Substitutions in a nanobody designed against ribonuclease P protein

The target was the ribonuclease P protein component from Rheinheimera: MFQNPFRVSSPLFTILVKANQLPHPRLGLTIAKKRVKLAVHRNRIKRCVRDNFRLHQHELPGVDLVLMVKGDISNTANDELHRQLEKLWRKIARQYTAQQSA

The starting nanobody, numbered sequentially along the chain like the target, was: EVQLVESGGGLVQPGGSLRLSCAASGFTISNSAMAWFRQAPGKEREGVSGIHPRVGYPYYADSVKGRFTISSDNAKNTVYLQMNSLRPEDTAVYYCARNPEPSGEDLDEGYFDYWGKGTLVTVSS

Modelled complex:
Amino acid sequence: MFQNPFRVSSPLFTILVKANQLPHPRLGLTIAKKRVKLAVHRNRIKRCVRDNFRLHQHELPGVDLVLMVKGDISNTANDELHRQLEKLWRKIARQYTAQQSA
Amino acid sequence: EVQLVESGGGLVQPGGSLRLSCAASGFTISNSAMAWFRQAPGKEREGVSGIHPRVGYPYYADSVKGRFTISSDNAKNTVYLQMNSLRPEDTAVYYCARNPEPSGEDLDEGYFDYWGKGTLVTVSS
Repeated sequence: MFQNPFRVSSPLFTILVKANQLPHPRLGLTIAKKRVKLAVHRNRIKRCVRDNFRLHQHELPGVDLVLMVKGDISNTANDELHRQLEKLWRKIARQYTAQQSA
Repeated sequence: EVQLVESGGGLVQPGGSLRLSCAASGFTISNSAMAWFRQAPGKEREGVSGIHPRVGYPYYADSVKGRFTISSDNAKNTVYLQMNSLRPEDTAVYYCARNPEPSGEDLDEGYFDYWGKGTLVTVSS
């Protein structure tokens, strides 16, 4: 695999991306305690991210992902989390295709 | 137990190159972010470069962009810093550090929980 890793971001999330040699994406997820202090909030966000990834992974190429949160998003509603994630999956797919086609 | 062991420091002339290594044990580097810091005599310790080894994503302080390259060999659990075009201002003790809960391109030392003992780099005529 010869593509360089890249980054996509939204107001809530940063995702680091690297092409893998598999026919499917793989998600790594880190929510720093310094950003989201209560475990109940971290667990809700993790569940939301994993569910959204599972539902939309067919839209992604074979990439390994590291998803991180940008700040204290403890009170961000699930529908906003979903909206931002869905935009990010599309950004990843577009940027991956651009690197392949260049 | 977590250990970080730096090596590769030494004396080099301006314009020269050195490659630093940081061998990690007691944890898997791809589960963390890893970084190099440096401290010159009489100065505060400052971030130099970091990497997210799971995906090989590097980042740099402005003062070293284009001259330094950070990389990792996840199979050897080791992080490297290739330092080219060295200047007298790069003279410092260089430390390897671990951030177990990365949140971006962190280079504030407060995000790092384990540190090596450092390796001295001297850039002098």

All structures and effects on binding described here were computed, and none was measured in a laboratory.

The first trial combined P102I and Y111P in the nanobody's CDR3, and in predicted binding it was a large step backward from the parent sequence. P102 had rested against target T30 and M68, and Y111 against target K34, but the variant could not be placed reliably. Removing one proline and introducing another may have changed the shapes available to the loop, though neither substitution could be blamed individually.

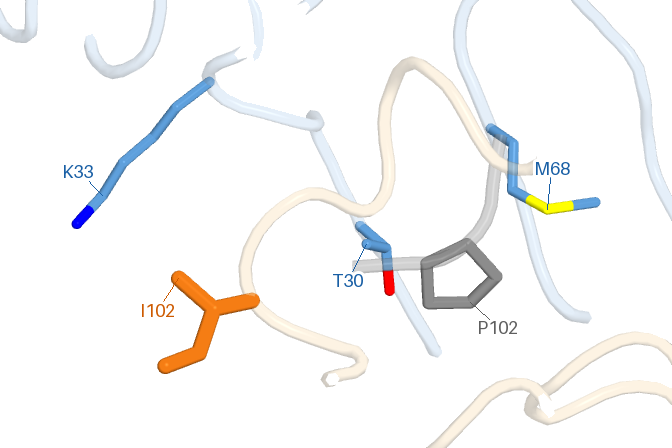
P102I laid onto the parent's pose near target T30, K33 and M68, with the old side chain gray, the new one orange and target residues blue. In every panel, a dashed line is a polar contact in that particular model; the text follows the consensus of the predictions, so the two can differ.

Trial 2 paired Y57L in CDR2 with S103G in CDR3, and the result was a heavy predicted loss. In the parent, Y57 lay across target P5, F6, R7 and L16, while S103 hydrogen-bonded to target R35. No dependable complex emerged. Leucine lacks the broad face of an aromatic ring and glycine has no hydroxyl, so either change could have been costly.

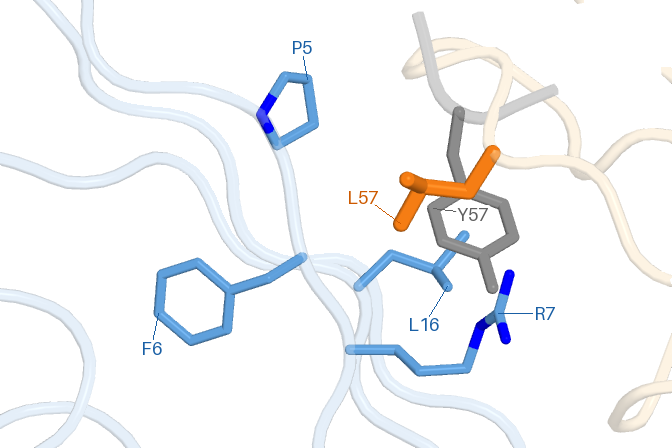
Y57L beside target P5, F6, R7 and L16.

The single CDR2 substitution V55L, in trial 3, was predicted to underperform the parent sequence badly. V55 had sat against target L16, K18 and D64, and with leucine the binding mode became uncertain. Since both side chains are hydrophobic, the likely problem was shape, with valine's compact branch fitting where a longer side chain did not.

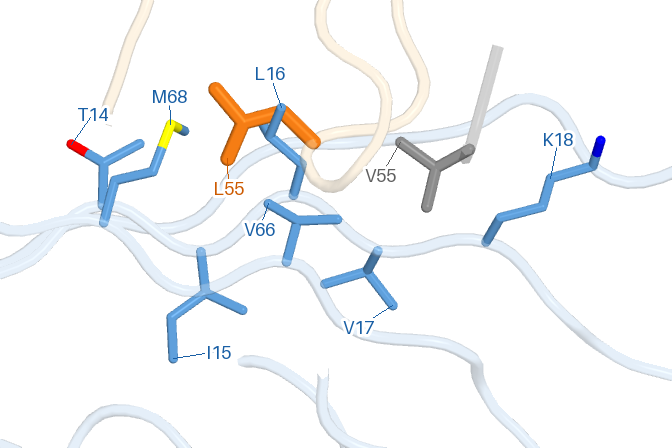
V55L laid onto the parent's pose near target L16, K18 and V66.

Trial 4 made R54L and V55Q together, another large setback for predicted binding. R54 had leaned on target V66, next to the contacts made by V55, and the variant had no trustworthy placement. Glutamine, like leucine, reaches farther than valine, which would fit a cramped site at 55, but the change at 54 may also have contributed.

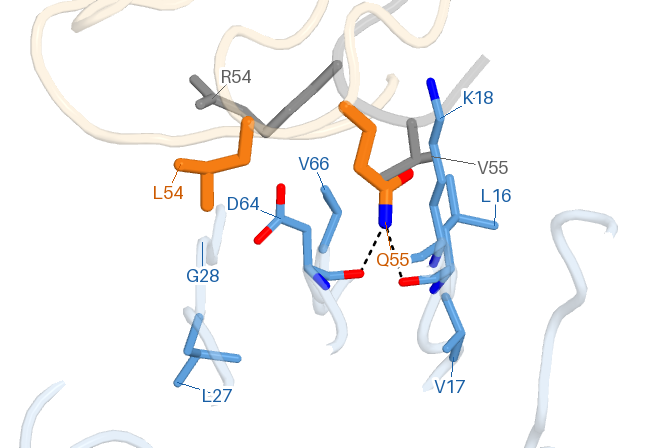
R54L and V55Q among target L16, K18, D64 and V66.

For G56M in CDR2, trial 5 gave a predicted gain over the parent sequence. G56 had only grazed target P5, whereas M56 reached target K18 and lay against it. Lysine has a long hydrocarbon stem beneath its charged tip, and a flexible methionine is a reasonable partner for it. The gain probably came from this added contact. G56M was carried forward.

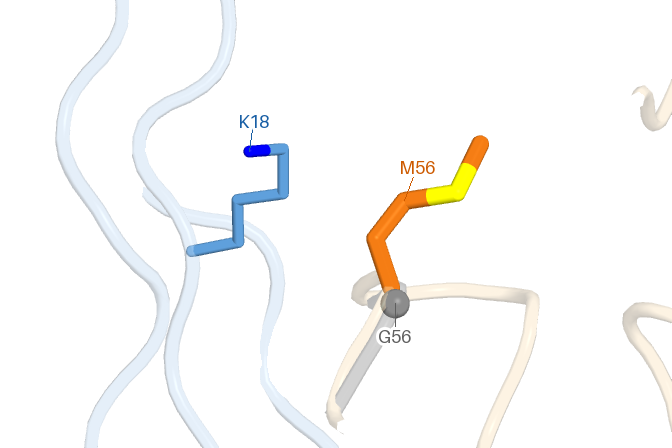
G56M beside target K18.

Trial 6 tested R54L alone, and it was computed to underperform the new parent. The complex was still recognizable, and L54 touched target V66 just as R54 had. The contacts therefore did not explain the loss, although it showed that a hydrophobic neighbor on the target does not guarantee an advantage for leucine over arginine.

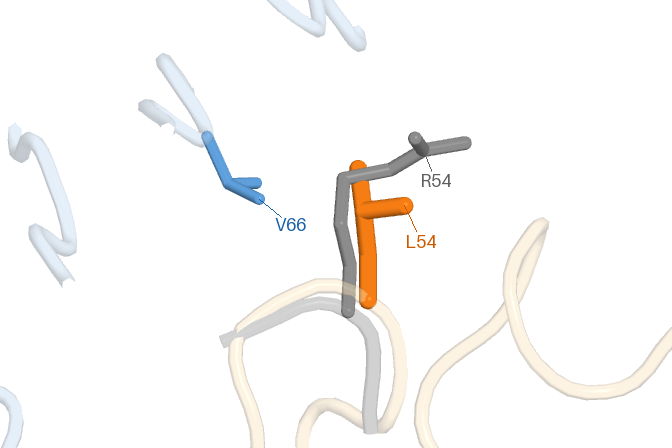
R54L beside target V66.

In trial 7, R54P with S103L set predicted binding far back. The parent's contacts from R54 to target V66 and from S103 to target R35 gave way to a complex too uncertain to interpret. Proline constrains the backbone, and leucine cannot offer arginine a side-chain hydrogen bond, so there were two plausible causes.

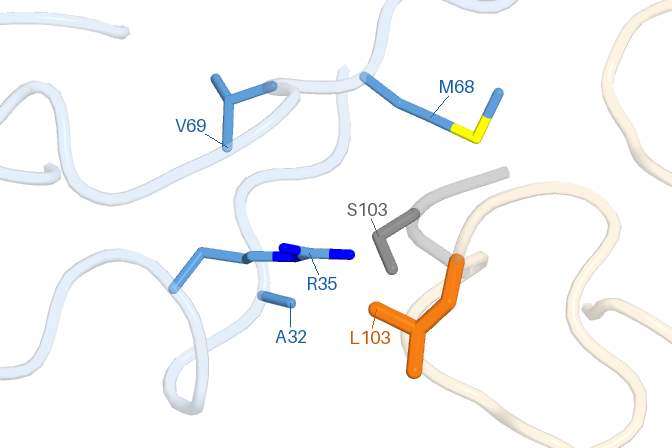
S103L laid onto the parent's pose near target A32, R35, M68 and V69.

S103D on its own, in trial 8, produced a severe predicted loss. Replacing the serine hydrogen bond to target R35 with a carboxylate might have allowed a salt bridge, but the nanobody found no convincing position. The old contacts offered no clear reason, and evidently a complementary charge was not sufficient in this parent.

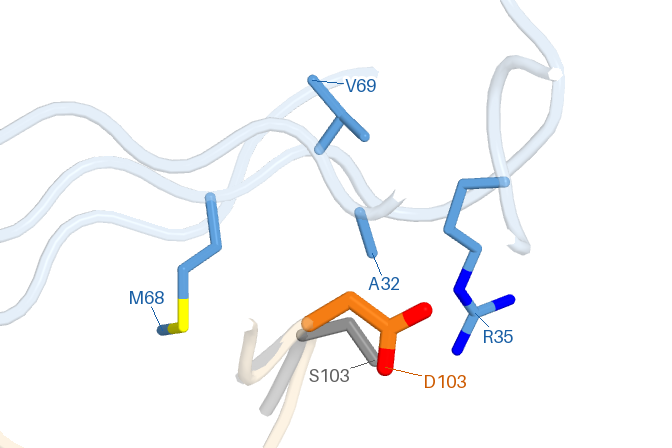
S103D laid onto the parent's pose near target A32, R35, M68 and V69.

The trial 9 substitution, Y111D, was predicted to fall far short of the parent sequence. It exchanged the ring that had lain against target K34 for a short acidic side chain, and no reliable complex was obtained. Perhaps this parent depended on the ring's contact and could not hold an aspartate where it would compensate.

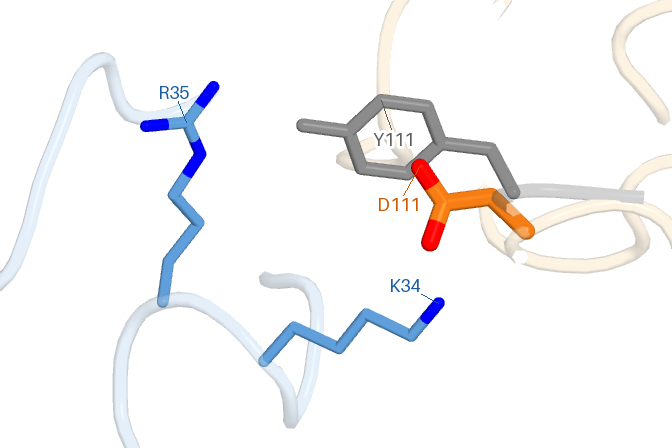
Y111D laid onto the parent's pose near target K34 and R35.

Trial 10 brought S103D and Y111D together, and modelled binding again took a large step backward. The serine's bond to target R35 and the tyrosine's contact with target K34 were both given up, and the placement remained unresolved. Neither aspartate rescued the other, despite the two basic residues nearby.

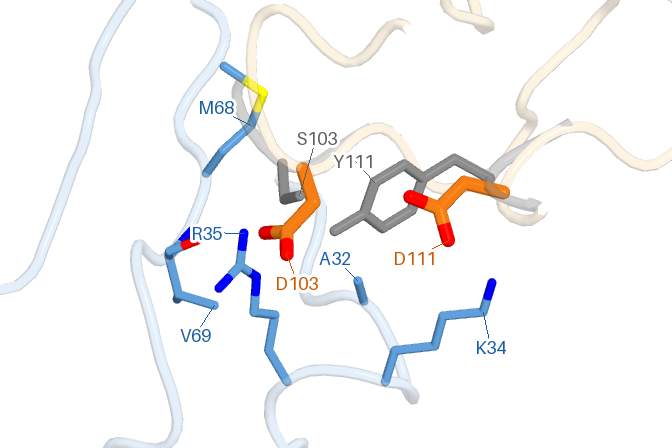
S103D and Y111D laid onto the parent's pose near target A32, K34 and R35.

With E101Y in CDR3, trial 11 returned a steep predicted loss. E101 had run alongside target A32 and K33 and hydrogen-bonded to the K33 backbone. The tyrosine variant could not be positioned with any certainty. A bond to backbone demands a particular reach and direction, which a bulky ring probably could not reproduce.

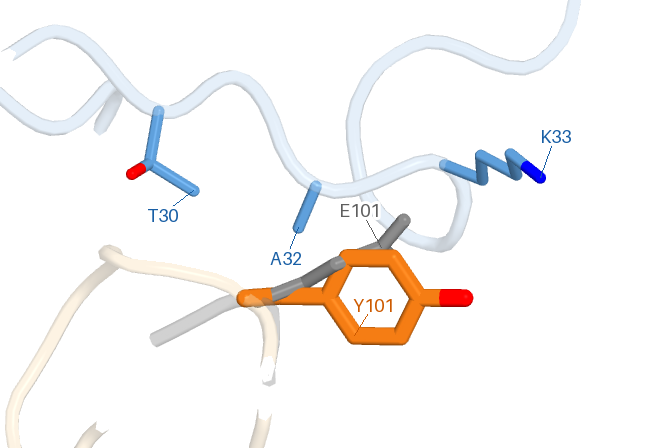
E101Y laid onto the parent's pose near target T30, A32 and K33.

S103T, in trial 12, was predicted to perform much worse than the parent sequence. Threonine kept a hydroxyl like the one serine had presented to target R35, yet the binding mode was no longer well defined. The extra methyl group may have crowded the site or altered the loop's preferred shape.

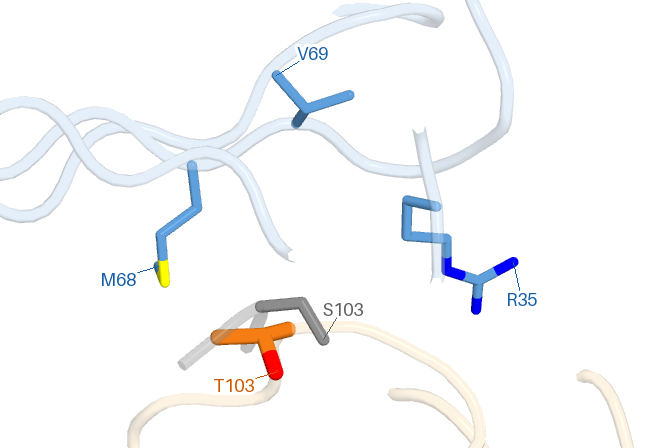
S103T beside target R35, M68 and V69.

Trial 13 combined V55R with Y111F, a major step down in predicted binding. V55 in this parent touched target L16, K18, D64 and V66, and Y111 still lay against target K34. The variant gave no credible complex. Phenylalanine preserved the ring, so the long, charged arginine was the more obvious suspect, but the pair did not isolate it.

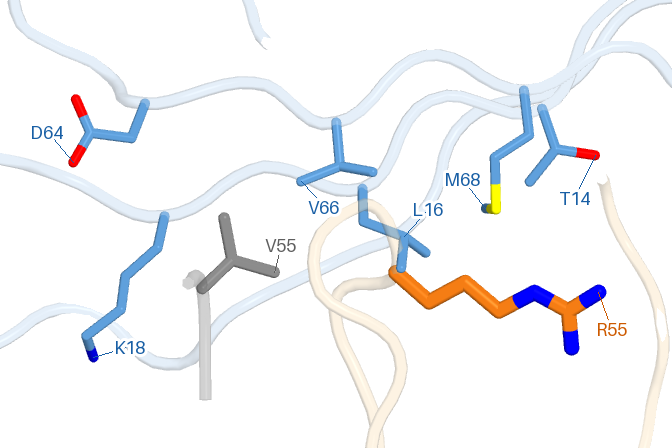
V55R laid onto the parent's pose near target L16, K18, D64 and V66.

For Y111R, trial 14 showed a large computed loss relative to the parent sequence. The tyrosine contact with target K34 was removed, and no dependable arrangement replaced it. Arginine would have brought a positive charge toward an already basic stretch of the target, making repulsion a reasonable explanation.

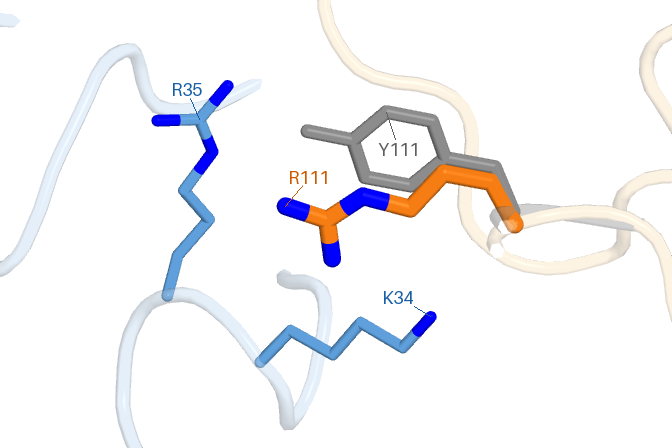
Y111R laid onto the parent's pose near target K34 and R35.

The CDR3 pair E105K and Y111K, in trial 15, was predicted to trail the parent sequence by a wide margin. E105 had formed a salt bridge with target R7, and Y111 had contacted target K34. The variant's placement was unreliable. Both lysines would have faced positive charges, though their separate costs could not be read from this trial.

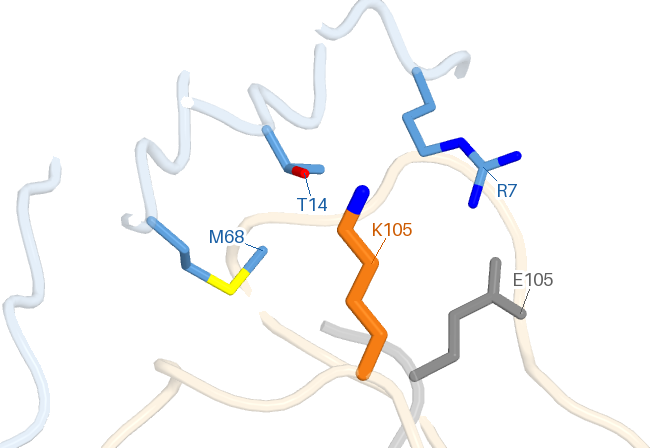
E105K laid onto the parent's pose near target R7, T14 and M68.

Trial 16 joined H52F in CDR2 with S103D, and predicted binding improved on the parent sequence. F52 lay against target L16 and M68, as the histidine had, but offered them a fully nonpolar ring. D103 stayed against target R35 and formed salt bridges with both K34 and R35 in place of serine's hydrogen bond. Because S103D alone had fared badly in this same parent, H52F made the difference between those two variants, perhaps by seating CDR2 well enough for the aspartate to engage. H52F was not tested alone, so the aspartate's share of the gain was unknown. Both substitutions were carried forward.

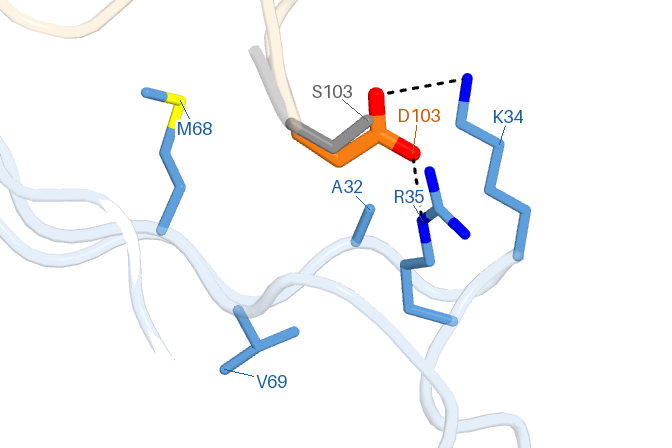
S103D beside target A32, K34, R35, M68 and V69.

Reverting with M56G, in trial 17, resulted in a predicted loss against the updated parent. The methionine's contact with target K18 disappeared, leaving glycine just brushing target P5. This mirrored trial 5 and supported a contribution from M56 in both backgrounds.

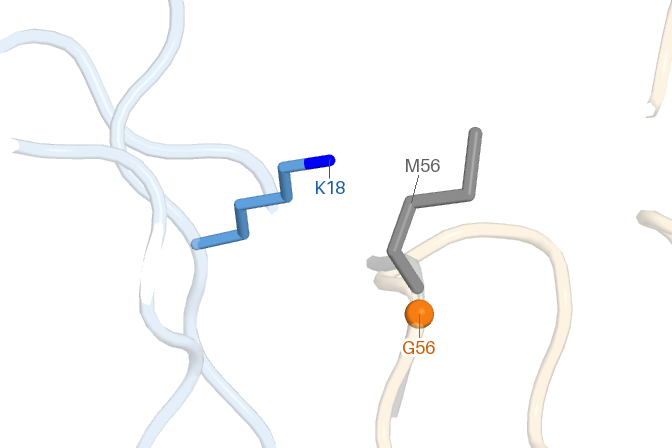
M56G beside target K18.

E101D, in trial 18, was computed to rank far below the parent sequence. Glutamate had contacted target A32 and K33 and bonded to the K33 backbone, whereas the aspartate variant had no secure placement. The charge was unchanged and the side chain only one methylene shorter. Together with E101Y, this suggested that the site needed glutamate's particular length and geometry.

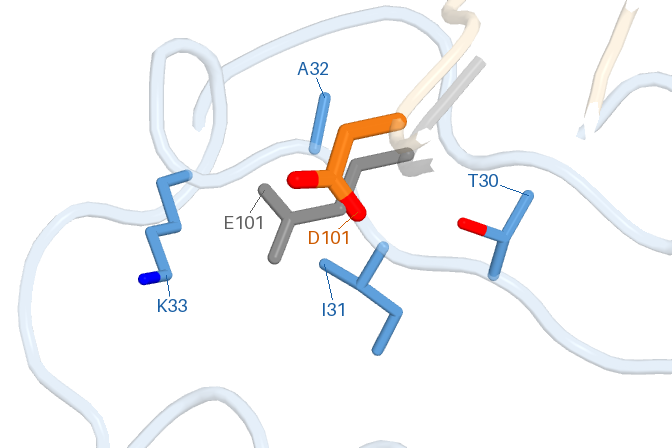
E101D beside target T30, I31, A32 and K33.

Trial 19 combined P100V and Y111D in CDR3, an improvement in predicted binding over the parent sequence. V100 made only glancing contact with target T30, as the proline had, while D111 replaced the tyrosine's contact with target K34 by a salt bridge. Y111D had fared poorly in trials 9 and 10, but both F52 and V100 were absent then. A better-seated CDR2 or a CDR3 freed from one proline could have let the aspartate reach the lysine, and the trials did not distinguish these. Both substitutions were kept.

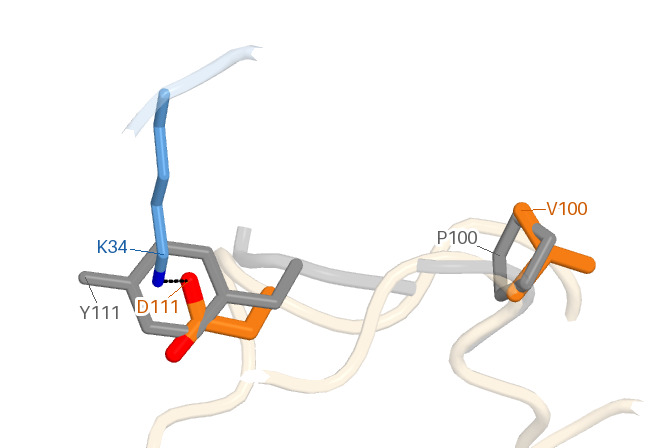
P100V and Y111D, with target K34.

That variant was the best overall. It carried H52F, G56M, P100V, S103D and Y111D, had a confidently modelled interface, and was predicted to bind far better than the starting nanobody.

Its sequence was: EVQLVESGGGLVQPGGSLRLSCAASGFTISNSAMAWFRQAPGKEREGVSGIFPRVMYPYYADSVKGRFTISSDNAKNTVYLQMNSLRPEDTAVYYCARNVEPDGEDLDEGDFDYWGKGTLVTVSS

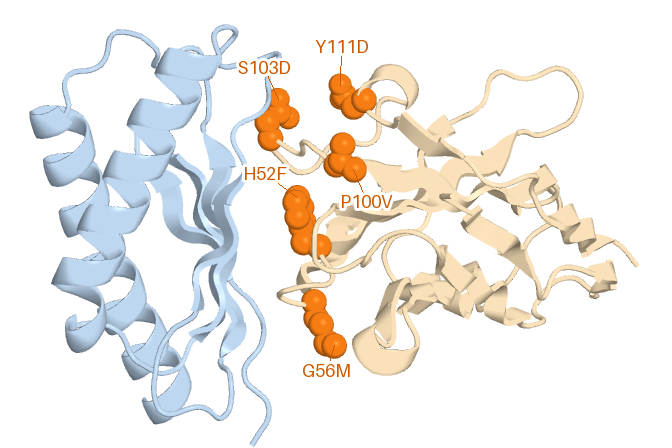
The whole final complex, with the target pale blue, the nanobody pale orange and the side chains that differ from the start as orange spheres.

Taken together, the predictions favored close, largely nonpolar contact between CDR2 and the target's strands. That meant phenylalanine at nanobody position 52 against target L16 and M68, and a compact valine at 55 against target L16 to K18 and D64 to V66. Arginine at 54, beside target G28 and V66, was preferred to leucine. Methionine at 56 was preferred to glycine, although its contact with target K18 was not among the main ones in the final model. Nanobody Y57 covered target P5, F6, R7 and L16, and P102 in CDR3 met target T30 and M68, but these two were only ever changed alongside other residues, so their individual importance was less certain.

In CDR3, the predictions favored acidic side chains facing the target's basic residues: E101 reaching the backbone of K33, D103 bridging K34 and R35, E105 paired with R7, and D111 paired with K34. They disfavored longer side chains at 55, a shorter or bulkier one at 101, and positive charges facing target K34 or R7. The aspartates at 103 and 111 depended on context, appearing in improved designs only with F52 and, for D111, with V100 as well. Charge complementarity seemed to suit this target only when the rest of the nanobody could hold those charges in place.